The target was an SCP2 domain-containing protein from Pseudomonadota.

Target sequence: MIEKLPELVNNNEALIRRGRWLNDVFLVEVGEIQYLVHVAAGRVECVETGPFVMPSWTFAIRGSEATWTRFWQSVPAPGDNDLFALRKTGEMTIEGNLKPFMANLIYVKEVLAMPRLLDDKT

Starting nanobody, numbered sequentially along the chain: EVQLVESGGRLVRTGGSLRLSCAASGDISGVNSMGWFRQAPGKEREVVAEIRTRTGRTWHADFVKGRFTISRDNAKNTVYLQMNSLKPEDTAVYYCAALQLRPRRQSYRHWGQGTQVTVSS

Here is the predicted structure of the unmutated complex.
Amino acid sequence: MIEKLPELVNNNEALIRRGRWLNDVFLVEVGEIQYLVHVAAGRVECVETGPFVMPSWTFAIRGSEATWTRFWQSVPAPGDNDLFALRKTGEMTIEGNLKPFMANLIYVKEVLAMPRLLDDKT
Amino acid sequence: EVQLVESGGRLVRTGGSLRLSCAASGDISGVNSMGWFRQAPGKEREVVAEIRTRTGRTWHADFVKGRFTISRDNAKNTVYLQMNSLKPEDTAVYYCAALQLRPRRQSYRHWGQGTQVTVSS
């Protein structure tokens, strides 16, 4: 899912432009598997898959495999479709330096929703 | 530390039923969810079902929906997987797992030793 973000995002010029001010590495954690998503001017340059030793990232979004599976359904149920709703219930955590996350909130939400376009869900 | 002990795996016929149990012990206060995973020979481990420890909210993978049901007995810190309408493709080692989401650190999953489920045709 997350491993496919470079091809899902970088073929979407409107999405790239929405994130043109984001130059950061952020963490996505699915259960105990970690991914580092490298963003340069709205392009996803690469996704690294853990395990990592003391990785460097600006902000992190974490959840169980089940939580991410609900979020990535093609039409998620109400409450499962929104990172903040899942954070409110404790099903996800959002942590780190939240300034770049909040400044690019629509971009990050759209990037993380891109796997919904895949026919194979986890 | 958290310790998980599975039981109940055995040989059953296609269409049969089986109930797996997972007894949790130790410091479970930091555990956010418990669940069942399975791994068939030559395949990657996959999540089957999850239950949230605080709310009891459940989730089941689509490939078992309507056939398997996860449940929990809070008084005994035991999680169950009721498996109905078993198929040969359900043959796998079933693992109980507990997830701790840890602030500022990699989240940690505690694993049981696994229990073998074999479904014969």
């Amino acid at each position: 899912m997350i491993e496919k973000l470079p091809e899902l995002v970088n073929n979407n010029e409107a999405l790239i432009r929405r994130g043109r001010w984001l130059n950061d590495v952020f963490l996505v954690e699915v259960g105990e598997i970690q991914y580092l998503v490298h963003v340069a001017a709205g392009r996803v340059e690469c996704v690294e898959t853990g395990p990592f030793v003391m990785p460097s990232w600006t902000f992190a979004i974490r959840g169980s495999e089940a939580t991410w599976t609900r979020f990535w359904q093609s039409v998620p149920a109400p409450g499962d479709n929104d990172l903040f709703a899942l954070r409110k219930t404790g099903e996800m955590t959002i942590e780190g330096n939240l300034k770049p996350f909040m400044a690019n909130l629509i971009y990050v939400k759209e990037v993380l929703a891109m796997p919904r376009l895949l026919d194979d869900k986890t | 530390e958290v310790q998980l002990v599975e039981s109940g795996g055995r040989l059953v016929r296609t269409g049969g039923s089986l109930r797996l149990s997972c007894a949790a012990s130790g410091d479970i206060s930091g555990v956010n969810s418990m669940g069942w995973f399975r791994q068939a020979p030559g395949k990657e481990r996959e999540v089957v079902a999850e239950i949230r420890t605080r709310t009891g909210r459940t989730w089941h993978a689509d490939f078992v929906k309507g056939r398997f049901t996860i449940s929990r007995d809070n008084a005994k810190n035991t999680v169950y997987l009721q498996m109905n309408s078993l198929k040969p493709e359900d043959t796998a080692v079933y693992y109980c797992a507990a997830l701790q989401l840890r602030p500022r650190r990699q989240s940690y999953r505690h694993w049981g030793q696994g229990t073998q489920v074999t479904v014969s045709s």

Every structure and outcome described here was predicted by computer, and none was measured in a laboratory.

The first candidate carried two substitutions in the binder's CDR3, L99Y and Q106N. The starting design could not be placed reliably on the target, so Leu99 and Gln106 had no assignable partners. Following these substitutions, predicted binding was greatly enhanced. Tyr99 lay against target Gly31, Gly63 and Ser64 and hydrogen-bonded to the backbone of the latter two, while Asn106 rested on target Gln34 and hydrogen-bonded to Arg62. Glycines leave the backbone accessible, which probably suited a flat ring with a polar tip, although the gain belonged to the pair. This candidate became the parent, the design on which further substitutions were made.

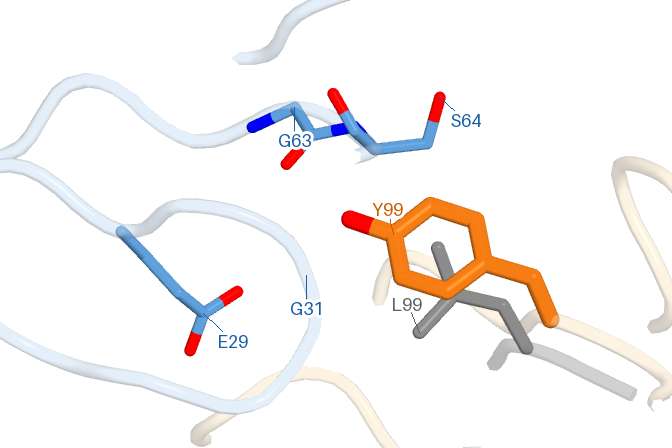
L99Y, with the old side chain in gray, the new one in orange, and target Glu29, Gly31, Gly63 and Ser64 in blue. In every panel, a dashed line is a polar contact in that particular model; the description keeps to bonds found in a majority of the models.

The next candidate introduced N32L in CDR1, where Asn32 only grazed target Gly90. Applied to the parent, N32L strongly disfavored binding in the prediction. No dependable binding mode remained, and Asn32 was kept. So faint a contact does not explain the loss, though leucine may have been a poor neighbor for exposed polar backbone.

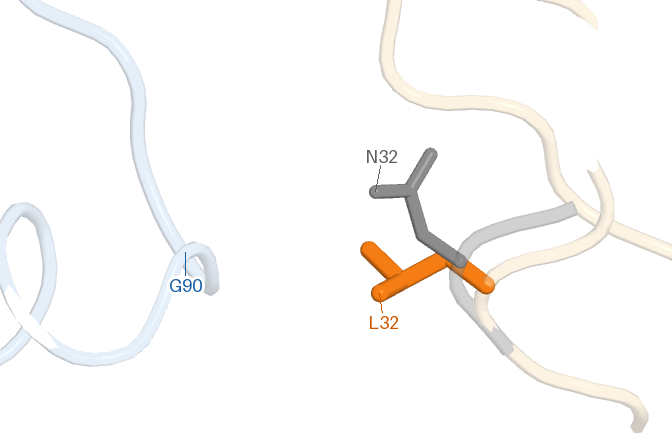
N32L beside target Gly90.

E50T in CDR2 was then combined with N106Q in CDR3. Glu50 had hydrogen-bonded to target Ser64 and touched Ala66, while Asn106 had engaged target Gln34 and Arg62. The pair severely compromised predicted affinity and was dropped. The binder no longer settled into a clear position. Shortening one polar side chain and lengthening another could have misaligned their hydrogen bonds, but the two effects could not be separated.

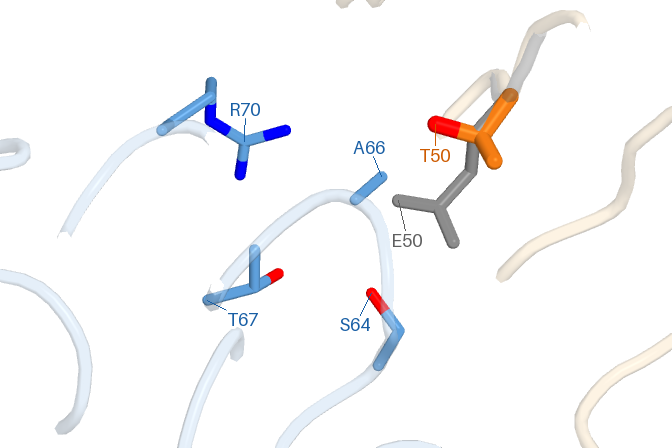
E50T overlaid on the parent's pose, with target Ser64, Ala66, Thr67 and Arg70.

Y99H exchanged the tyrosine that lay over target Gly31, Gly63 and Ser64 for another polar ring. Following this substitution, computed binding was sharply reduced, and the parent stood. The model gave no trustworthy arrangement of the complex. Histidine can form hydrogen bonds, but it is shorter and perhaps could not reach the backbone groups available to tyrosine.

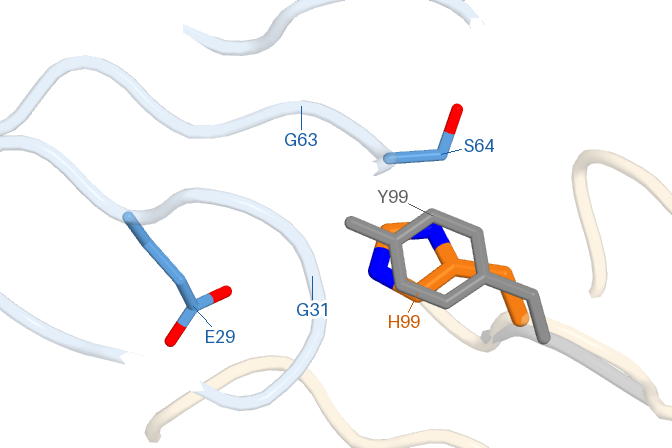
Y99H with target Glu29, Gly31, Gly63 and Ser64.

In CDR2, W59D replaced a tryptophan that leaned on target Ala66, Thr69 and Arg70. Introduced into the parent, it was predicted to favor binding. Asp59 formed a salt bridge with target Arg70, suggesting that this helix was better served by a complementary charge than by a broad ring.

Elsewhere, binder Asn32 and Tyr99 gained hydrogen bonds to the backbone of target Gly90 and Gly31, respectively. There were apparent costs too: binder Glu50 left target Ser64 and Ala66, binder Arg54 lost its bond to the backbone of target Thr89, and binder Arg52 came near the like charge of target Arg70. W59D was carried forward.

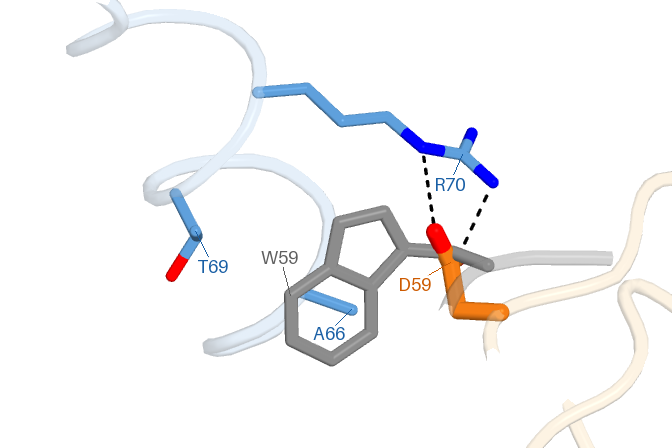
W59D with target Ala66, Thr69 and Arg70.

Another candidate paired D59F with R102I in CDR3. Asp59 had held the salt bridge to target Arg70, whereas Arg102 had merely brushed target Arg62 and Glu95. Together the substitutions compromised modelled affinity, and neither was retained. Phe59 sat against target Ala66, Thr69 and Arg70, and Ile102 found no lasting partner. Binder Glu50 and Arg54 recovered their earlier contacts, but Asn32 lost its bond to target Gly90 and Arg52 its salt bridge to target Glu91. Weaker charge pairing was a plausible cause, though R102I may also have contributed.

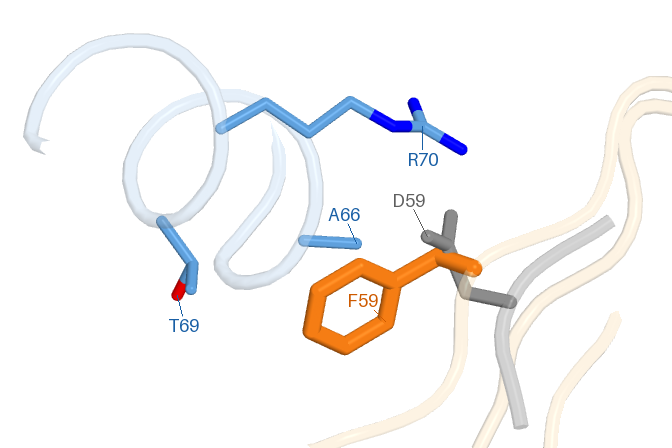
D59F with target Ala66, Thr69 and Arg70.

R109Y altered a CDR3 arginine that formed a salt bridge with target Glu65 and, through its own backbone, a hydrogen bond with target Glu32. Following R109Y, predicted binding was greatly reduced, so Arg109 stayed. Tyr109 preserved the backbone bond and lay against Glu32, but the salt bridge was gone. Among other shifts, binder Arg57 lost its packing against target Arg70, as did binder Leu101 against target Gly63. A neutral ring apparently could not stand in for a positive charge beside two glutamates.

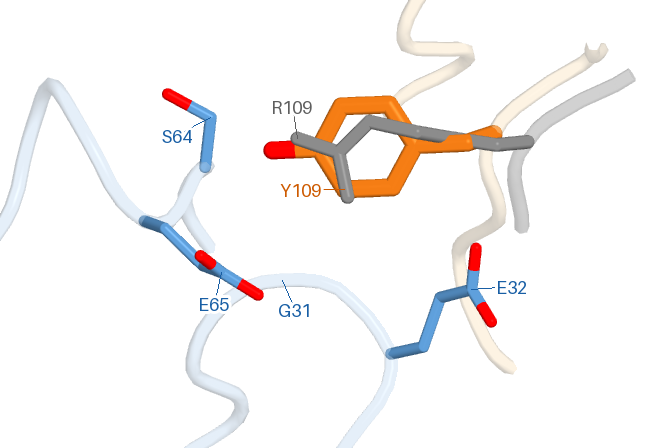
R109Y with target Gly31, Glu32, Ser64 and Glu65.

L101F enlarged a CDR3 side chain that touched target Arg62, Gly63, Met92 and Thr93. Applied to the parent, it favored binding in the model. Phe101 kept all of those neighbors and also reached target Glu91, although the backbones of binder Arg104 and Arg105 lost hydrogen bonds to target Glu95 and Arg62, respectively. The broader ring probably covered this patch of strand and loop well enough to outweigh those losses. This candidate became the parent.

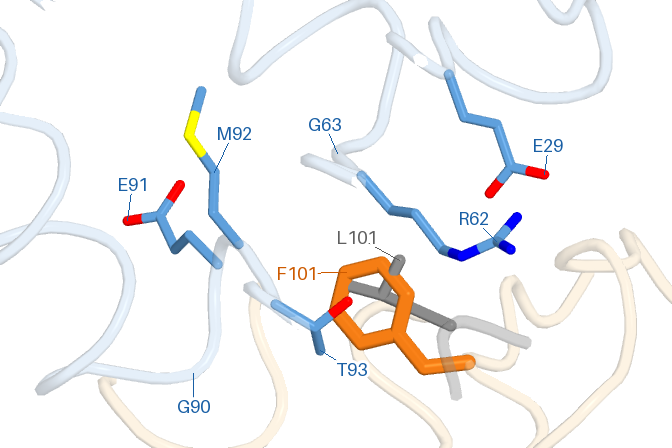
L101F with target Arg62, Gly63, Glu91, Met92 and Thr93 among the surrounding residues.

D59W put tryptophan back in place of the aspartate paired with target Arg70. The substitution badly compromised predicted affinity and was set aside. Trp59 again covered target Ala66, Thr69 and Arg70, and binder Glu50 returned to target Ser64 and Ala66. Binder Arg52 traded its salt bridge with target Glu91 for a bond to the Gly90 backbone, and binder Arg54 lost a bond to target Lys88. Both aromatic residues tried at position 59 thus coincided with the loss of the same salt bridges, strengthening the case for a negative charge there.

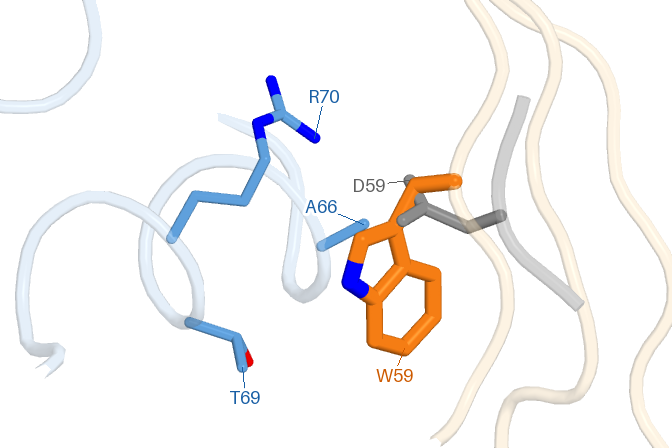
D59W with target Ala66, Thr69 and Arg70.

R52E and F101R were tried together. Arg52, in CDR2, had formed a salt bridge with target Glu91 while lying near Arg70, and Phe101 had covered the patch around target Met92. Following the double substitution, computed binding fell steeply, and the parent was kept. No credible placement emerged. Glu52 might have been repelled by target Glu91, and Arg101 by target Arg62, but either change alone could have been responsible.

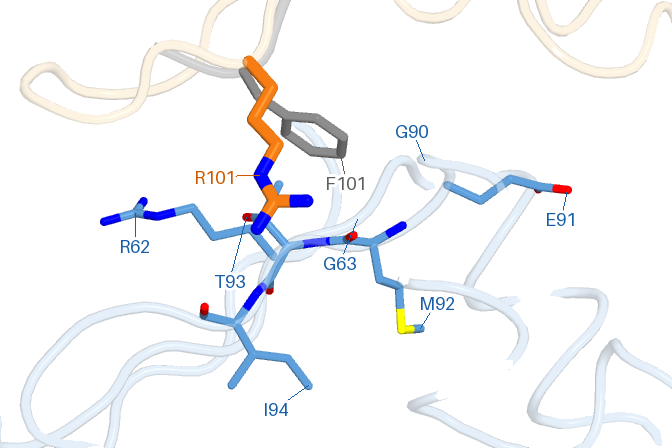
F101R overlaid on the parent's pose, with target Arg62, Gly63 and Gly90 through Ile94.

Y99F removed only the hydroxyl from Tyr99, which in this parent touched target Ser64 and both touched and hydrogen-bonded to Gly31 and Gly63. In the parent's background, it was predicted to disfavor binding strongly, and tyrosine remained. The binder's position became uncertain even though the ring was intact. This pointed to the hydroxyl, and its bonds to the target backbone, as an anchor of the interface.

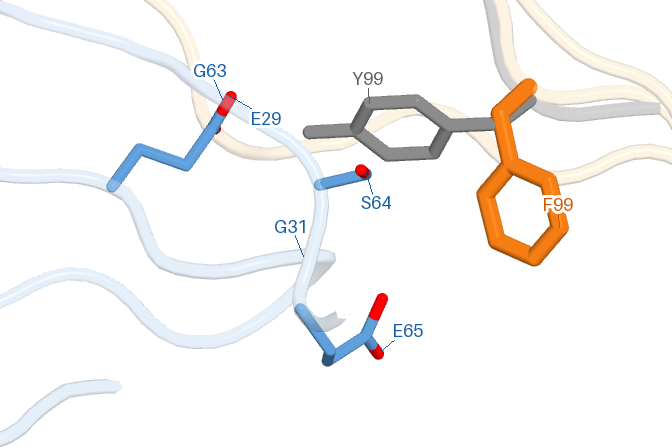
Y99F overlaid on the parent's pose, with target Glu29, Gly31, Gly63, Ser64 and Glu65.

R52N and F101V shortened both the arginine paired with target Glu91 and the ring that spanned target Arg62, Gly63 and Glu91 through Thr93. These substitutions heavily compromised expected affinity and were discarded. Asn52 only skimmed target Thr89 and Glu91, and Val101 reached just Thr93. Binder Arg104 and Arg105 regained their backbone hydrogen bonds, which seemingly could not offset the combined loss of a salt bridge and broad packing.

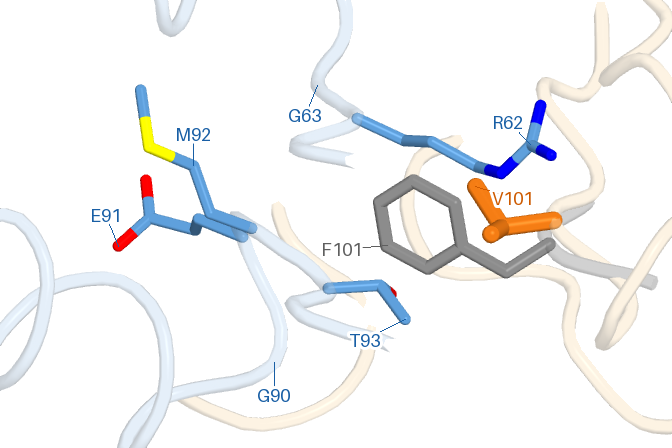
F101V with target Arg62, Gly63 and Gly90 through Thr93.

R105L and R109L replaced two CDR3 arginines with leucine. Arg105 had made only glancing contact with target Arg62, while Arg109 had engaged target Glu32 and Glu65. Following these changes, predicted binding was much reduced, and both arginines were kept. The complex had no well-defined geometry. Losing the Glu65 salt bridge would fit the result of R109Y, although a role for R105L could not be excluded.

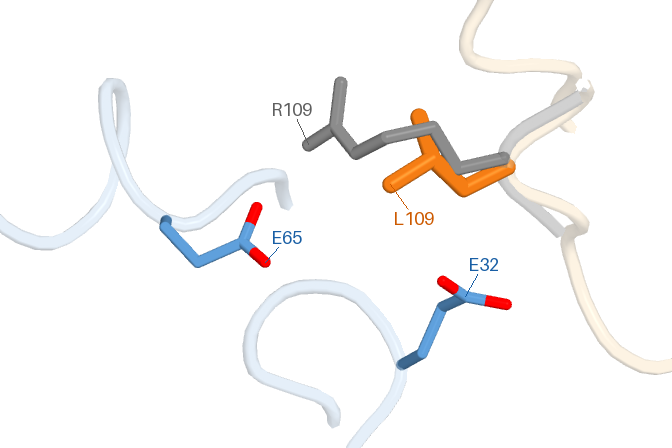
R109L overlaid on the parent's pose, with target Glu32 and Glu65.

The next candidate joined R57N in CDR2 with N106S. Arg57 had formed a salt bridge with target Asp80 while lying against the like-charged Arg70, and Asn106 had rested on target Gln34. Applied to the parent, the pair strongly disfavored modelled binding and was not adopted. No reliable contacts could be assigned. Asparagine lacks the charge to pair with Asp80, and serine may have fallen short of Gln34, but neither substitution was tested alone.

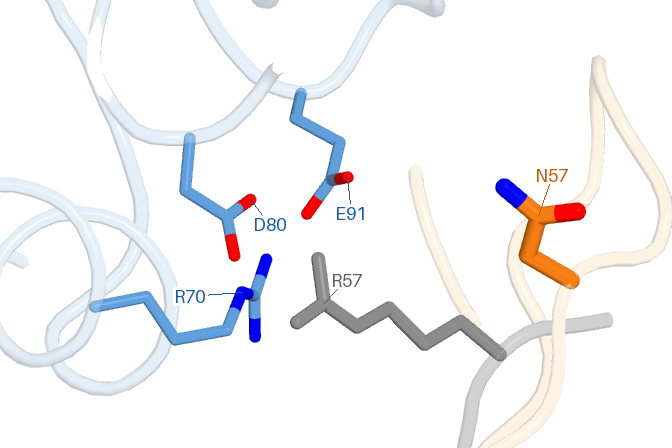
R57N with target Arg70, Asp80 and Glu91.

T58W was combined with Y99N. Thr58, in CDR2, had no consistent partner on the target, whereas Tyr99 bonded to the backbone of target Gly31 and Gly63. The combination severely compromised computed affinity, leaving the parent unchanged. The model could not seat the binder convincingly. Asparagine has neither the ring nor the reach of tyrosine, which fitted the other results at position 99, though the bulk of Trp58 might also have interfered.

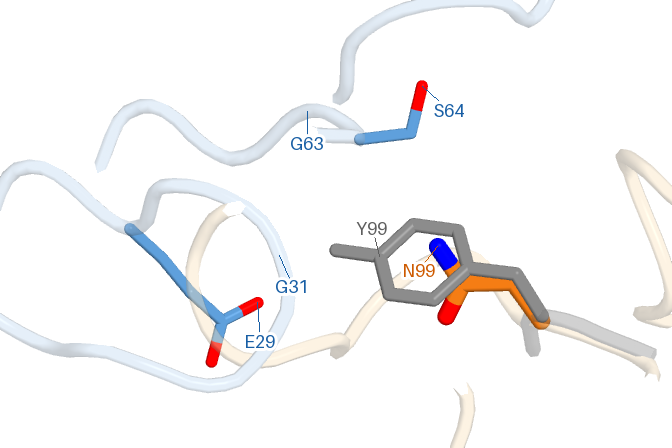
Y99N overlaid on the parent's pose, with target Glu29, Gly31, Gly63 and Ser64.

R109Y was tried again, now in the parent carrying Phe101, where Arg109 still contacted target Glu32 and paired with Glu65. Following the substitution, predicted binding was once more sharply reduced, and arginine was retained. This time no clear binding mode survived. A loss in both backgrounds supported the inference that this position needed its positive charge.

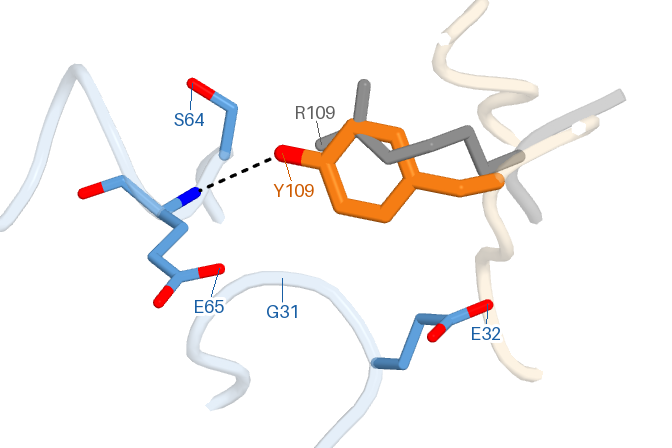
R109Y beside target Gly31, Glu32, Ser64 and Glu65.

F101L was paired with S107A in CDR3. Phe101 had covered target Arg62, Gly63 and Glu91 through Thr93, and Ser107 had hydrogen-bonded to target Glu29 through both side chain and backbone. Applied to the parent, the pair was predicted to disfavor binding strongly, and it was rejected. The binder could no longer be positioned with confidence. An earlier parent with Leu101 had a defined interface and differed from this candidate only at position 107, so losing the serine hydroxyl probably explained the further damage.

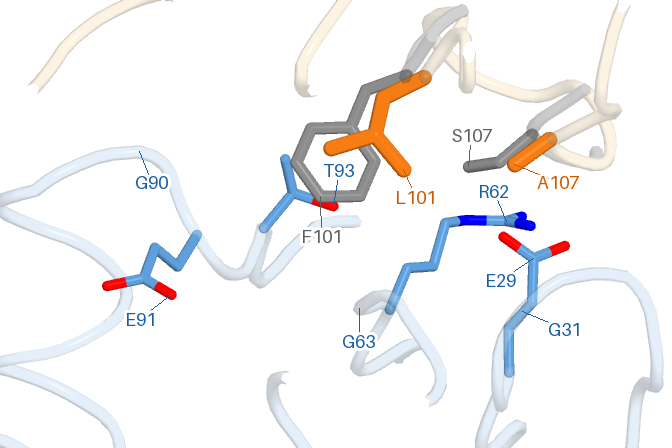
F101L and S107A with target Glu29, Gly31, Arg62, Gly63, Gly90, Glu91 and Thr93.

The highest-ranked design carried W59D, L99Y, L101F and Q106N. It was predicted to bind far better than the starting nanobody, with moderate confidence in the modelled interface.

Final sequence: EVQLVESGGRLVRTGGSLRLSCAASGDISGVNSMGWFRQAPGKEREVVAEIRTRTGRTDHADFVKGRFTISRDNAKNTVYLQMNSLKPEDTAVYYCAAYQFRPRRNSYRHWGQGTQVTVSS

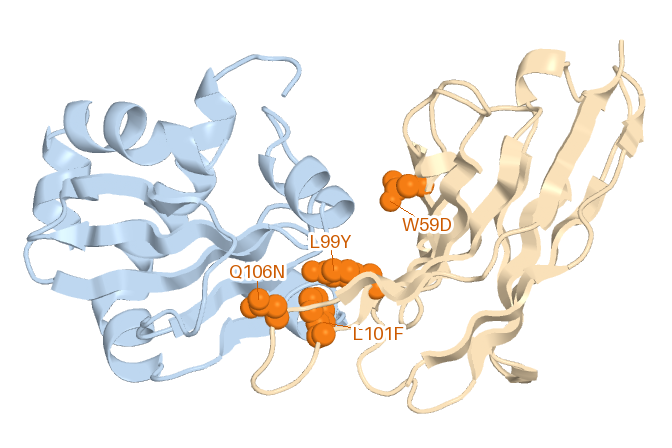
The whole final complex, with the target in pale blue, the binder in pale orange, and side chains that differ from the start as orange spheres.

The predictions favored a binder with two aromatic residues in CDR3: tyrosine at 99, whose hydroxyl reached the backbone of target Gly31 and Gly63, and phenylalanine at 101, spread over target Arg62, Gly63 and Glu91 through Thr93. Around them, they favored complementary charges, most clearly binder Asp59 opposite target Arg70 and binder Arg109 opposite target Glu65. Small polar side chains also appeared to matter, with binder Asn32 bonding to target Gly90 and binder Ser107 to target Glu29. Support for binder Arg52, Arg57 and Asn106, facing target Glu91, Asp80 and Gln34 respectively, was less direct because it came only from paired substitutions.

The changes to avoid, as computed, were shrinking the ring at 101, removing the hydroxyl at 99 or 107, placing leucine at 32, and trading a salt bridge at 59 or 109 for an aromatic ring. Added bulk was favored where it extended existing packing, and disfavored where it displaced a well-matched charge.